Reading a nanobody interface, one mutation at a time

A tryptophan sits on a helix of our target, among phenylalanines and charged side chains. The target is a Mycoplasmatota protein of the 4'-phosphopantetheinyl transferase superfamily, possibly a single domain of it, and the binder is a 113-residue nanobody. All the structures and binding effects here, however plausible, are computed predictions and have not been measured.

Target: MNIGVDLVELNRFSSKNEKFFKRFMHEEEFAKFSQLNSKNQKIVYAASIWGIKEAMFKADNNYAKFAEFYIQRDENDQFWVHPNFDITISHTGRLLVAIVSKKNK

Starting nanobody: EVQLVESGGGVVQPGGSLRLSCVASRIDISLLYIAWYRQTPGNQRDWLATINLLDGPRYADSVKGRFTVSRDNAKNTVYLQMNSLRPEDTALYYCRDYFKDYWGQGTLVTVSS

The predicted pose of the binder on its target:
């Protein structure tokens, strides 16, 4: 299937440590994560990265090594971007949803 | 470097049950993205089930309702409980860590009448 979806409970990240985040964050993502000023910003960022990567893995099992690839923001820092996927997220309250679709060649 | 060792394979009659273990070393099992696979001679390894760092297990349609994955962090182990076994479940069973793409050596399950 070319579409992947992941639903993430934000509270699952509040008690996690550096070892946990480094399991799925690329070093550039972990560097950005570490620079965020608030706990809430860190939690949303981590949940976004996990949710997008899990959705990408569900859509394409070649994306299994989460820490070995990274997901970028667009030029205006509005959207998550990747050369091979269209990506969107939404979050409210305690939940975040990530949806990805494999791009056509 | 993660190491995974499977055990619990053996010979069982059709309709029987077995519980396989995948024991991790050098890293907490709670930090691993673990999957179970099986392989028959001359064929590719078939995915059976997955348990990740945050979510509950997912299963292949072929084993849904018969196989259950669980994790015991205190024993650093992931289990595959296999019920209602059939002759076609005969295979070498592997656990795999997706993040490092490491495979265990496998444990043999034989289901024979």
């Amino acid at each position: 299937m070319n579409i992947g979806v992941d639903l993430v409970e934000l509270n699952r990240f509040s008690s996690k440590n550096e070892k946990f985040f480094k399991r799925f964050m690329h070093e550039e993502e972990f560097a950005k994560f570490s620079q965020l000023n608030s706990k809430n910003q860190k939690i949303v960022y981590a949940a976004s990265i996990w949710g997008i990567k899990e959705a990408m893995f569900k859509a394409d099992n070649n994306y299994a090594k989460f820490a070995e690839f990274y997901i970028q923001r667009d030029e205006n820092d509005q959207f998550w971007v990747h050369p091979n996927f269209d990506i969107t997220i939404s979050h409210t309250g305690r939940l975040l949803v990530a949806i990805v679709s494999k791009k056509n060649k | 470097e993660v190491q995974l060792v499977e055990s619990g394979g053996g010979v069982v009659q059709p309709g029987g049950s077995l519980r396989l273990s995948c024991v991790a070393s050098r890293i907490d099992i709670s930090l691993l993205y673990i999957a179970w696979y099986r392989q028959t001679p001359g064929n590719q390894r078939d995915w059976l089930a997955t348990i990740n760092l945050l979510d509950g297990p997912r299963y292949a349609d072929s084993v849904k309702g018969r196989f259950t994955v669980s994790r015991d962090n205190a024993k650093n182990t992931v289990y595959l409980q296999m019920n209602s076994l059939r002759p076609e479940d005969t295979a070498l069973y592997y656990c795999r860590d997706y993040f490092k793409d490491y495979w265990g050596q496998g444990t043999l399950v034989t289901v024979s009448s």

Numbering runs sequentially along each chain and follows no antibody scheme. That tryptophan is the target's Trp50, and the nanobody approaches the surface around it with its three binding loops, CDR1, CDR2 and CDR3. Each round makes one mutation in the best nanobody so far, which we call the reference.

We begin in CDR3, where the binder's Asp101 rests against the target's Lys65. Is it true that changing aspartate 101 to asparagine would leave binding unaffected?

Result: No, predicted binding drops sharply, and the nanobody has no reliable placement. Asparagine keeps the size but loses the negative charge, which probably matters beside a lysine.

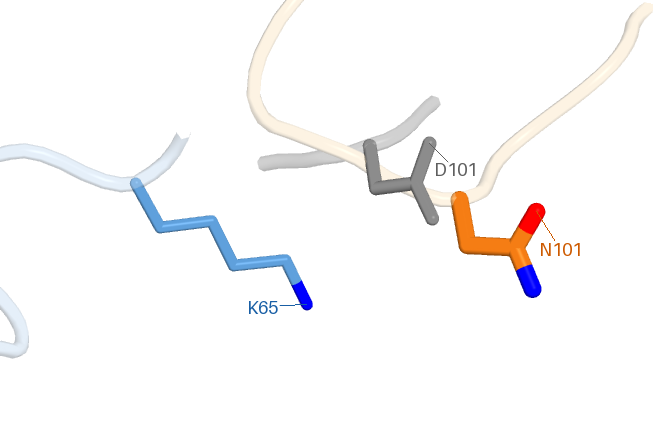
Aspartate 101 to asparagine, overlaid on the reference pose near the target's Lys65, with the old side chain gray, the new one orange and target residues blue. Dashes in these pictures mark polar contacts in a single prediction; a bond that most other predictions lack is treated as absent in the text.

In the same loop, Phe99 packs against the target's Arg23 and Phe66. Would changing phenylalanine 99 to valine make the binder better?

Result: Probably not; it looks far worse, with no dependable pose. Valine is hydrophobic too, but it is short and branched, and presumably cannot cover the surface that a flat ring does.

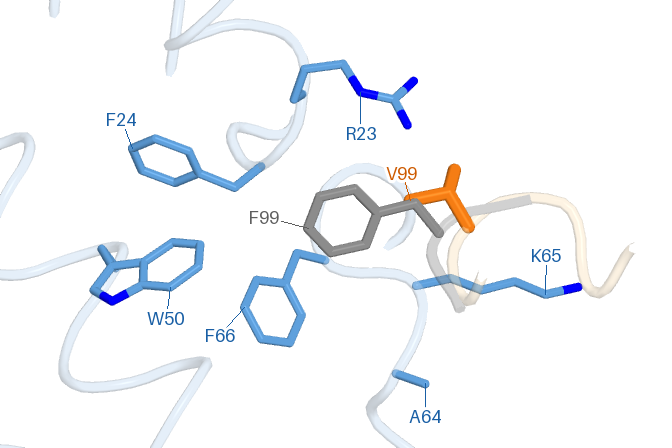
Phenylalanine 99 to valine, overlaid on the reference pose, with target residues including Arg23, Trp50 and Phe66.

Stay with that ring and its two partners. What does changing phenylalanine 99 to lysine do to recognition of the target?

Result: Predicted recognition suffers badly, and again no convincing complex emerges. Lysine has reach, but it likely puts a positive charge near the target's Arg23 while giving up the aromatic packing.

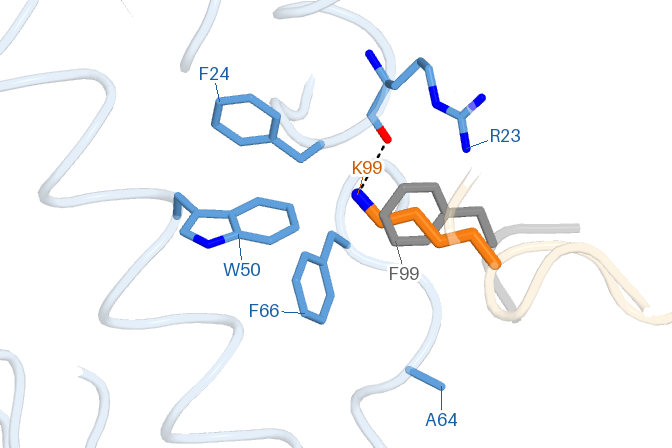
Phenylalanine 99 to lysine, with target residues including Arg23, Phe24 and Phe66.

Over in CDR2, Gly56 has no lasting contact with the target. Is changing glycine 56 to aspartate likely to harm binding?

Result: No, it is predicted to help, and this design becomes the reference. Asp56 forms a salt bridge with the target's Arg12, and other contacts shift. The binder's Leu54 now packs on Arg12, its Arg58 on the target's Lys58, and its Leu31 on Lys19 in place of Phe20. The binder's Ile27 leaves Arg23, and its Asp55 is no longer near the target's like-charged Asp6. With so much moving, the gain may come from a resettled loop rather than from the bridge itself.

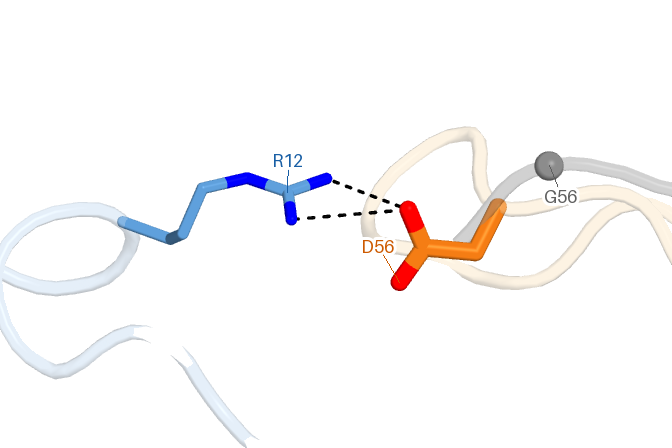
Glycine 56 to aspartate, with the target's Arg12.

Return to the binder's Phe99, against the target's Arg23 and Phe66. Is it true that changing phenylalanine 99 to tyrosine would leave binding unaffected?

Result: No, computed binding falls steeply and the pose becomes uncertain. Only a hydroxyl has been added. Together with valine and lysine, this suggests a snug, nonpolar spot that wants a ring and has no place for a polar tip.

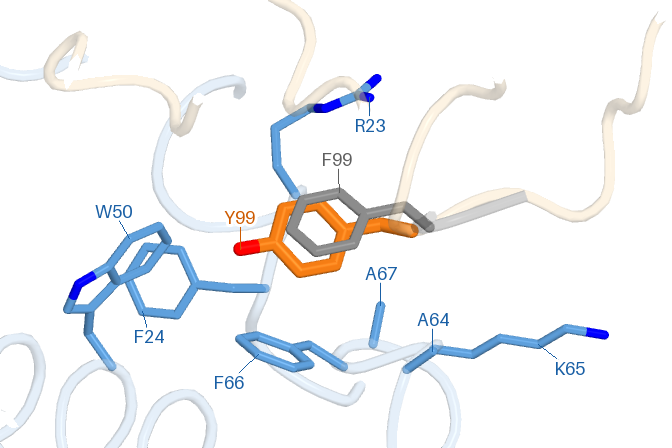
Phenylalanine 99 to tyrosine, with target residues including Arg23, Ala64, Lys65 and Phe66.

The binder's Arg58, in CDR2, lies against the target's Lys58, which happens to share its number. Would changing arginine 58 to serine improve the binder?

Result: Probably not; the prediction is much worse. Ser58 makes no steady contact, and the binder's Tyr33 loses its packing on the target's Phe57. Whatever repulsion exists between the two positive charges, the arginine seems to supply something that outweighs it.

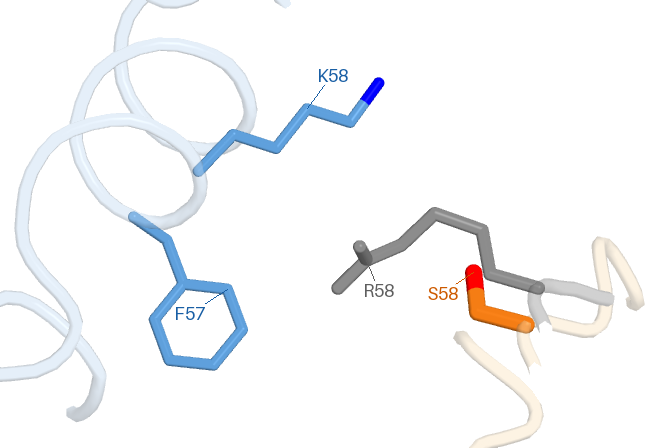
Arginine 58 to serine, with the target's Phe57 and Lys58.

Leu54 of CDR2 packs on the target's Arg12, Phe13, Phe20 and Trp50, and its backbone hydrogen-bonds to Arg12. How does changing leucine 54 to glutamate affect recognition?

Result: In the model, recognition suffers greatly, and no trustworthy pose is found. A glutamate could in principle pair with the arginine, but most of the neighbors are aromatic, and burying a charge among them is probably too costly.

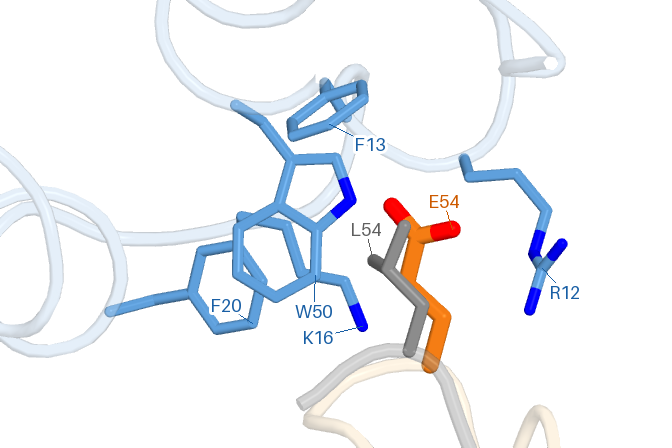
Leucine 54 to glutamate, overlaid on the reference pose, with target residues including Arg12, Phe13, Phe20 and Trp50.

Now take the binder's Asp56, with its salt bridge to the target's Arg12. Is changing aspartate 56 to serine likely to be harmful?

Result: No, the predicted effect is about neutral, and the reference keeps Asp56. Serine has no lasting contact with the target, so the salt bridge appears dispensable. Perhaps the earlier gain came from replacing a flexible glycine, which either residue does.

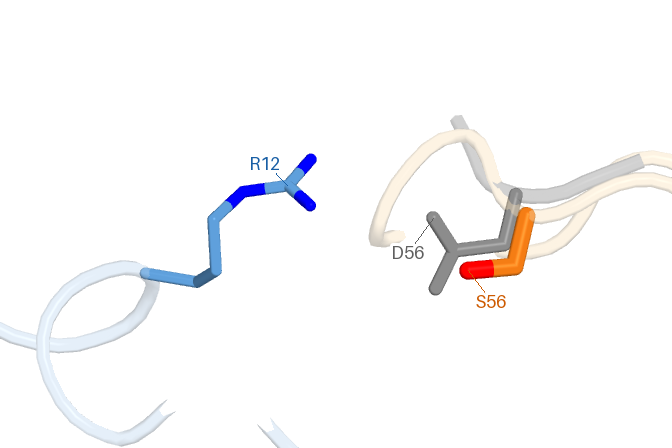
Aspartate 56 to serine, with the target's Arg12.

In CDR1, Tyr33 packs on the target's Trp50, Glu54, Phe57 and Phe66 and hydrogen-bonds to Glu54. Is it true that changing tyrosine 33 to methionine would leave binding unaffected?

Result: No, binding is expected to fall a long way. Met33 retains only the contact with Trp50. A flexible chain apparently cannot stand in for a broad ring, and it has no hydroxyl to offer the glutamate.

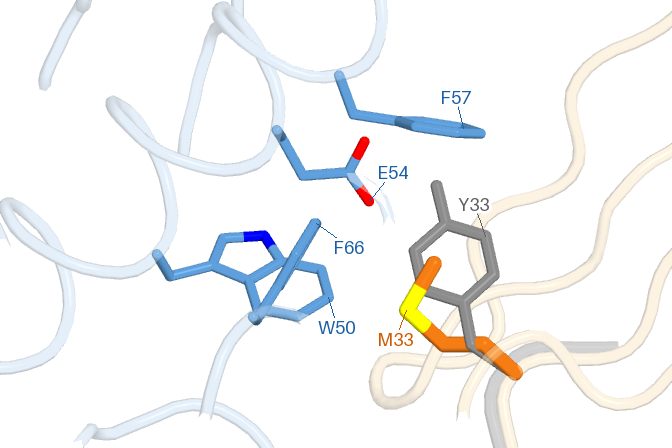
Tyrosine 33 to methionine, with the target's Trp50, Glu54, Phe57 and Phe66.

Leu53 of CDR2 sits against the target's Phe20 and Trp50. Would changing leucine 53 to tryptophan make a better binder?

Result: Probably not; it looks far worse, and the nanobody cannot be placed with confidence. Aromatic neighbors might welcome another ring, but the space that holds a leucine is likely too small for this one.

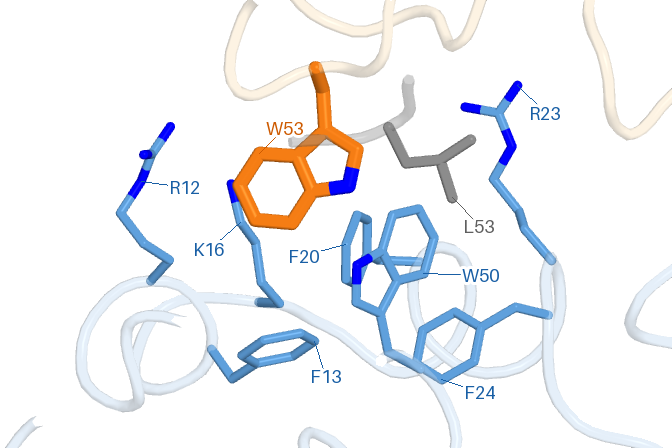
Leucine 53 to tryptophan, with target residues including Phe20, Phe24 and Trp50.

Consider the binder's Tyr33 again, among the target's aromatic rings and hydrogen-bonded to its Glu54. What does changing tyrosine 33 to leucine mean for recognition?

Result: Modelled recognition suffers heavily. Leu33 touches only Phe57, and the binder's Leu31 loses its contact with the target's Lys19. As with methionine, hydrophobicity alone seems insufficient, though these mutations cannot separate the value of the ring from that of the hydroxyl.

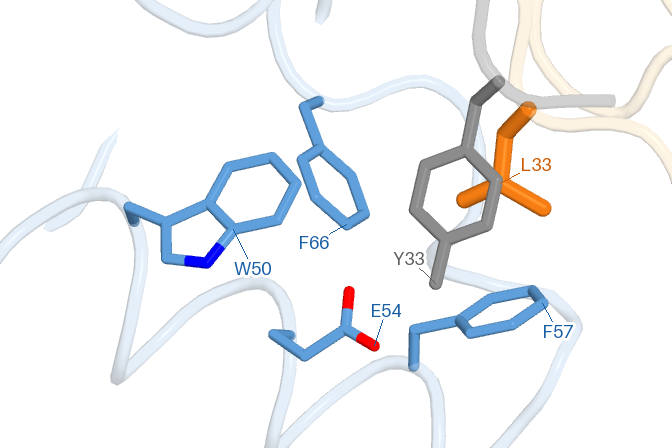
Tyrosine 33 to leucine, with the target's Trp50, Glu54, Phe57 and Phe66.

Asp55 of CDR2 only grazes the target's Arg12. Is changing aspartate 55 to glycine likely to hurt binding?

Result: No, a benefit is predicted, and the new reference carries Gly55 along with Asp56. The glycine hardly meets Arg12 either, but the binder's Leu31 regains its packing on the target's Phe20. Direct contacts explain little here. Glycine may ease the turn of the loop, or it may help to shed a negative charge that lay near the target's Glu54 in the starting design.

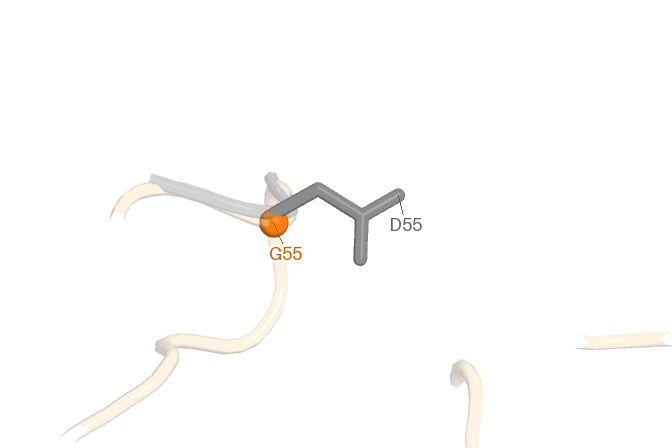
Aspartate 55 to glycine, with no target residue near enough to be drawn.

The binder's Arg58 still leans on the target's Lys58. Is it true that changing arginine 58 to asparagine would leave binding unaffected?

Result: No, predicted binding drops markedly. Like serine, Asn58 has no steady partner, perhaps for lack of reach. The binder's Leu53 gains packing on the target's Arg23 and its Asp97 picks up a salt bridge there, but these do not compensate.

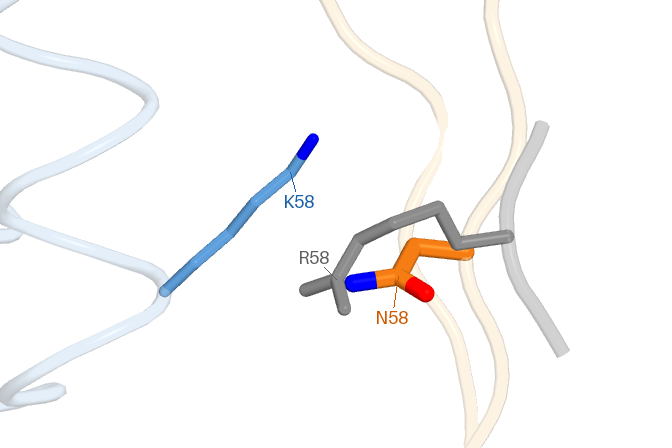
Arginine 58 to asparagine, with the target's Lys58.

Look once more at the binder's Leu53, on the target's Phe20 and Trp50. Would changing leucine 53 to lysine make the binder better?

Result: Probably not; it is predicted to be far worse, with no settled pose. A charge likely sits poorly against these rings. Taken with tryptophan, this suggests that the position needs both modest size and nonpolar character.

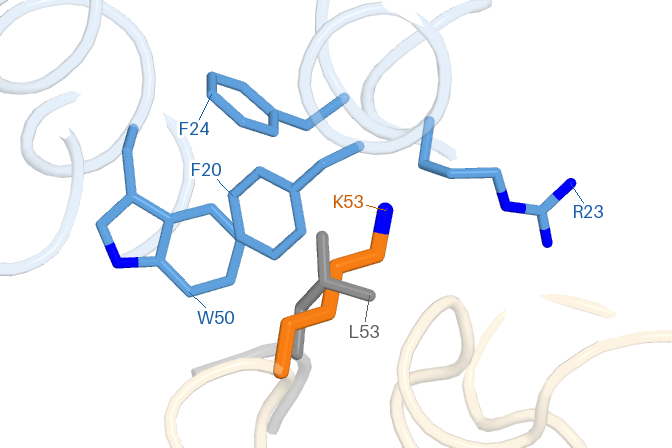
Leucine 53 to lysine, overlaid on the reference pose, with the target's Phe20, Arg23, Phe24 and Trp50.

Back at the contact between the binder's Arg58 and the target's Lys58, what does changing arginine 58 to tyrosine do to recognition?

Result: Computed recognition suffers severely. Yet Tyr58 still packs on Lys58, and the binder's Asp97 gains a salt bridge with the target's Arg23, so the contacts do not explain the loss. Serine, asparagine and tyrosine all lack a positive charge, and one possibility is that arginine is attracted to the target's nearby Asp6 and Glu54.

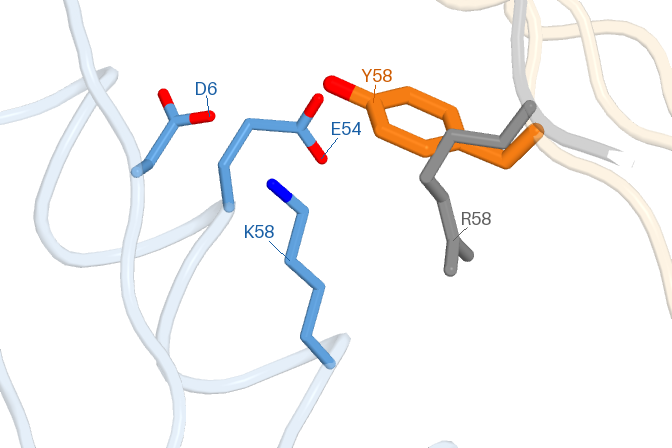
Arginine 58 to tyrosine, with the target's Asp6, Glu54 and Lys58.

In CDR3, Lys100 just brushes the target's Arg23. Is changing lysine 100 to aspartate likely to be harmful to binding?

Result: No, it is predicted to be beneficial, and it joins the reference. Asp100 forms a salt bridge with Arg23, and the binder's Asp101 recovers its contact with the target's Lys65, which had lapsed along the way. Reversing the charge plausibly turns a mild repulsion into an attraction.

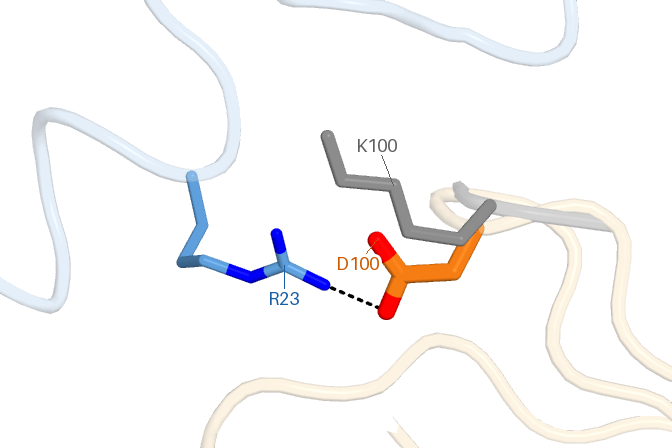
Lysine 100 to aspartate, with the target's Arg23.

The best design overall therefore carries three mutations: glycine 56 to aspartate, aspartate 55 to glycine and lysine 100 to aspartate. It is predicted to bind far better than the starting nanobody, and its interface is modelled with confidence.

Final nanobody: EVQLVESGGGVVQPGGSLRLSCVASRIDISLLYIAWYRQTPGNQRDWLATINLLGDPRYADSVKGRFTVSRDNAKNTVYLQMNSLRPEDTALYYCRDYFDDYWGQGTLVTVSS

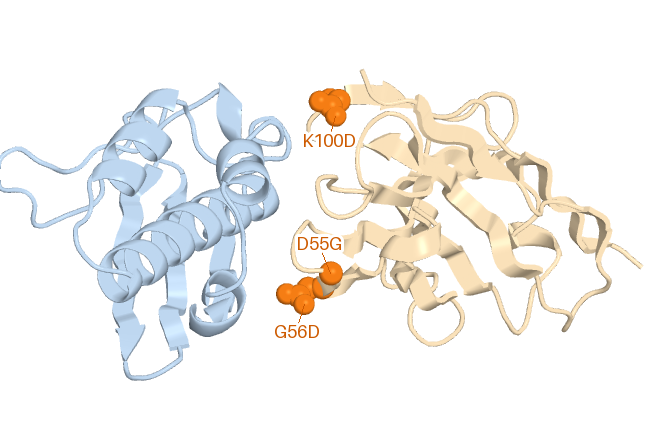
The whole final complex, with the target pale blue, the binder pale orange and side chains that differ from the start shown as orange spheres.

So what does this target want? The predictions favor a closely fitted hydrophobic core on its aromatic patch. The binder should offer tyrosine at 33, to pack on Trp50, Phe57 and Phe66 and hydrogen-bond to Glu54, leucines at 53 and 54 against Phe20 and Trp50, and phenylalanine at 99 against Arg23 and Phe66. The binder's Leu31, Asn52 and Tyr98 also make contacts, but their importance is untested.

Around that core, the predictions favor aspartates at binder positions 100 and 101, facing the target's Arg23 and Lys65, along with arginine at 58, glycine at 55, and either aspartate or serine at 56. They argue against putting a charge at 53, 54 or 99, enlarging 53 to tryptophan, trading the ring at 33 or 99 for an aliphatic chain, or adding a hydroxyl at 99. The gains come from positions that scarcely touch the target to begin with, while the residues already packed against it are best left in place.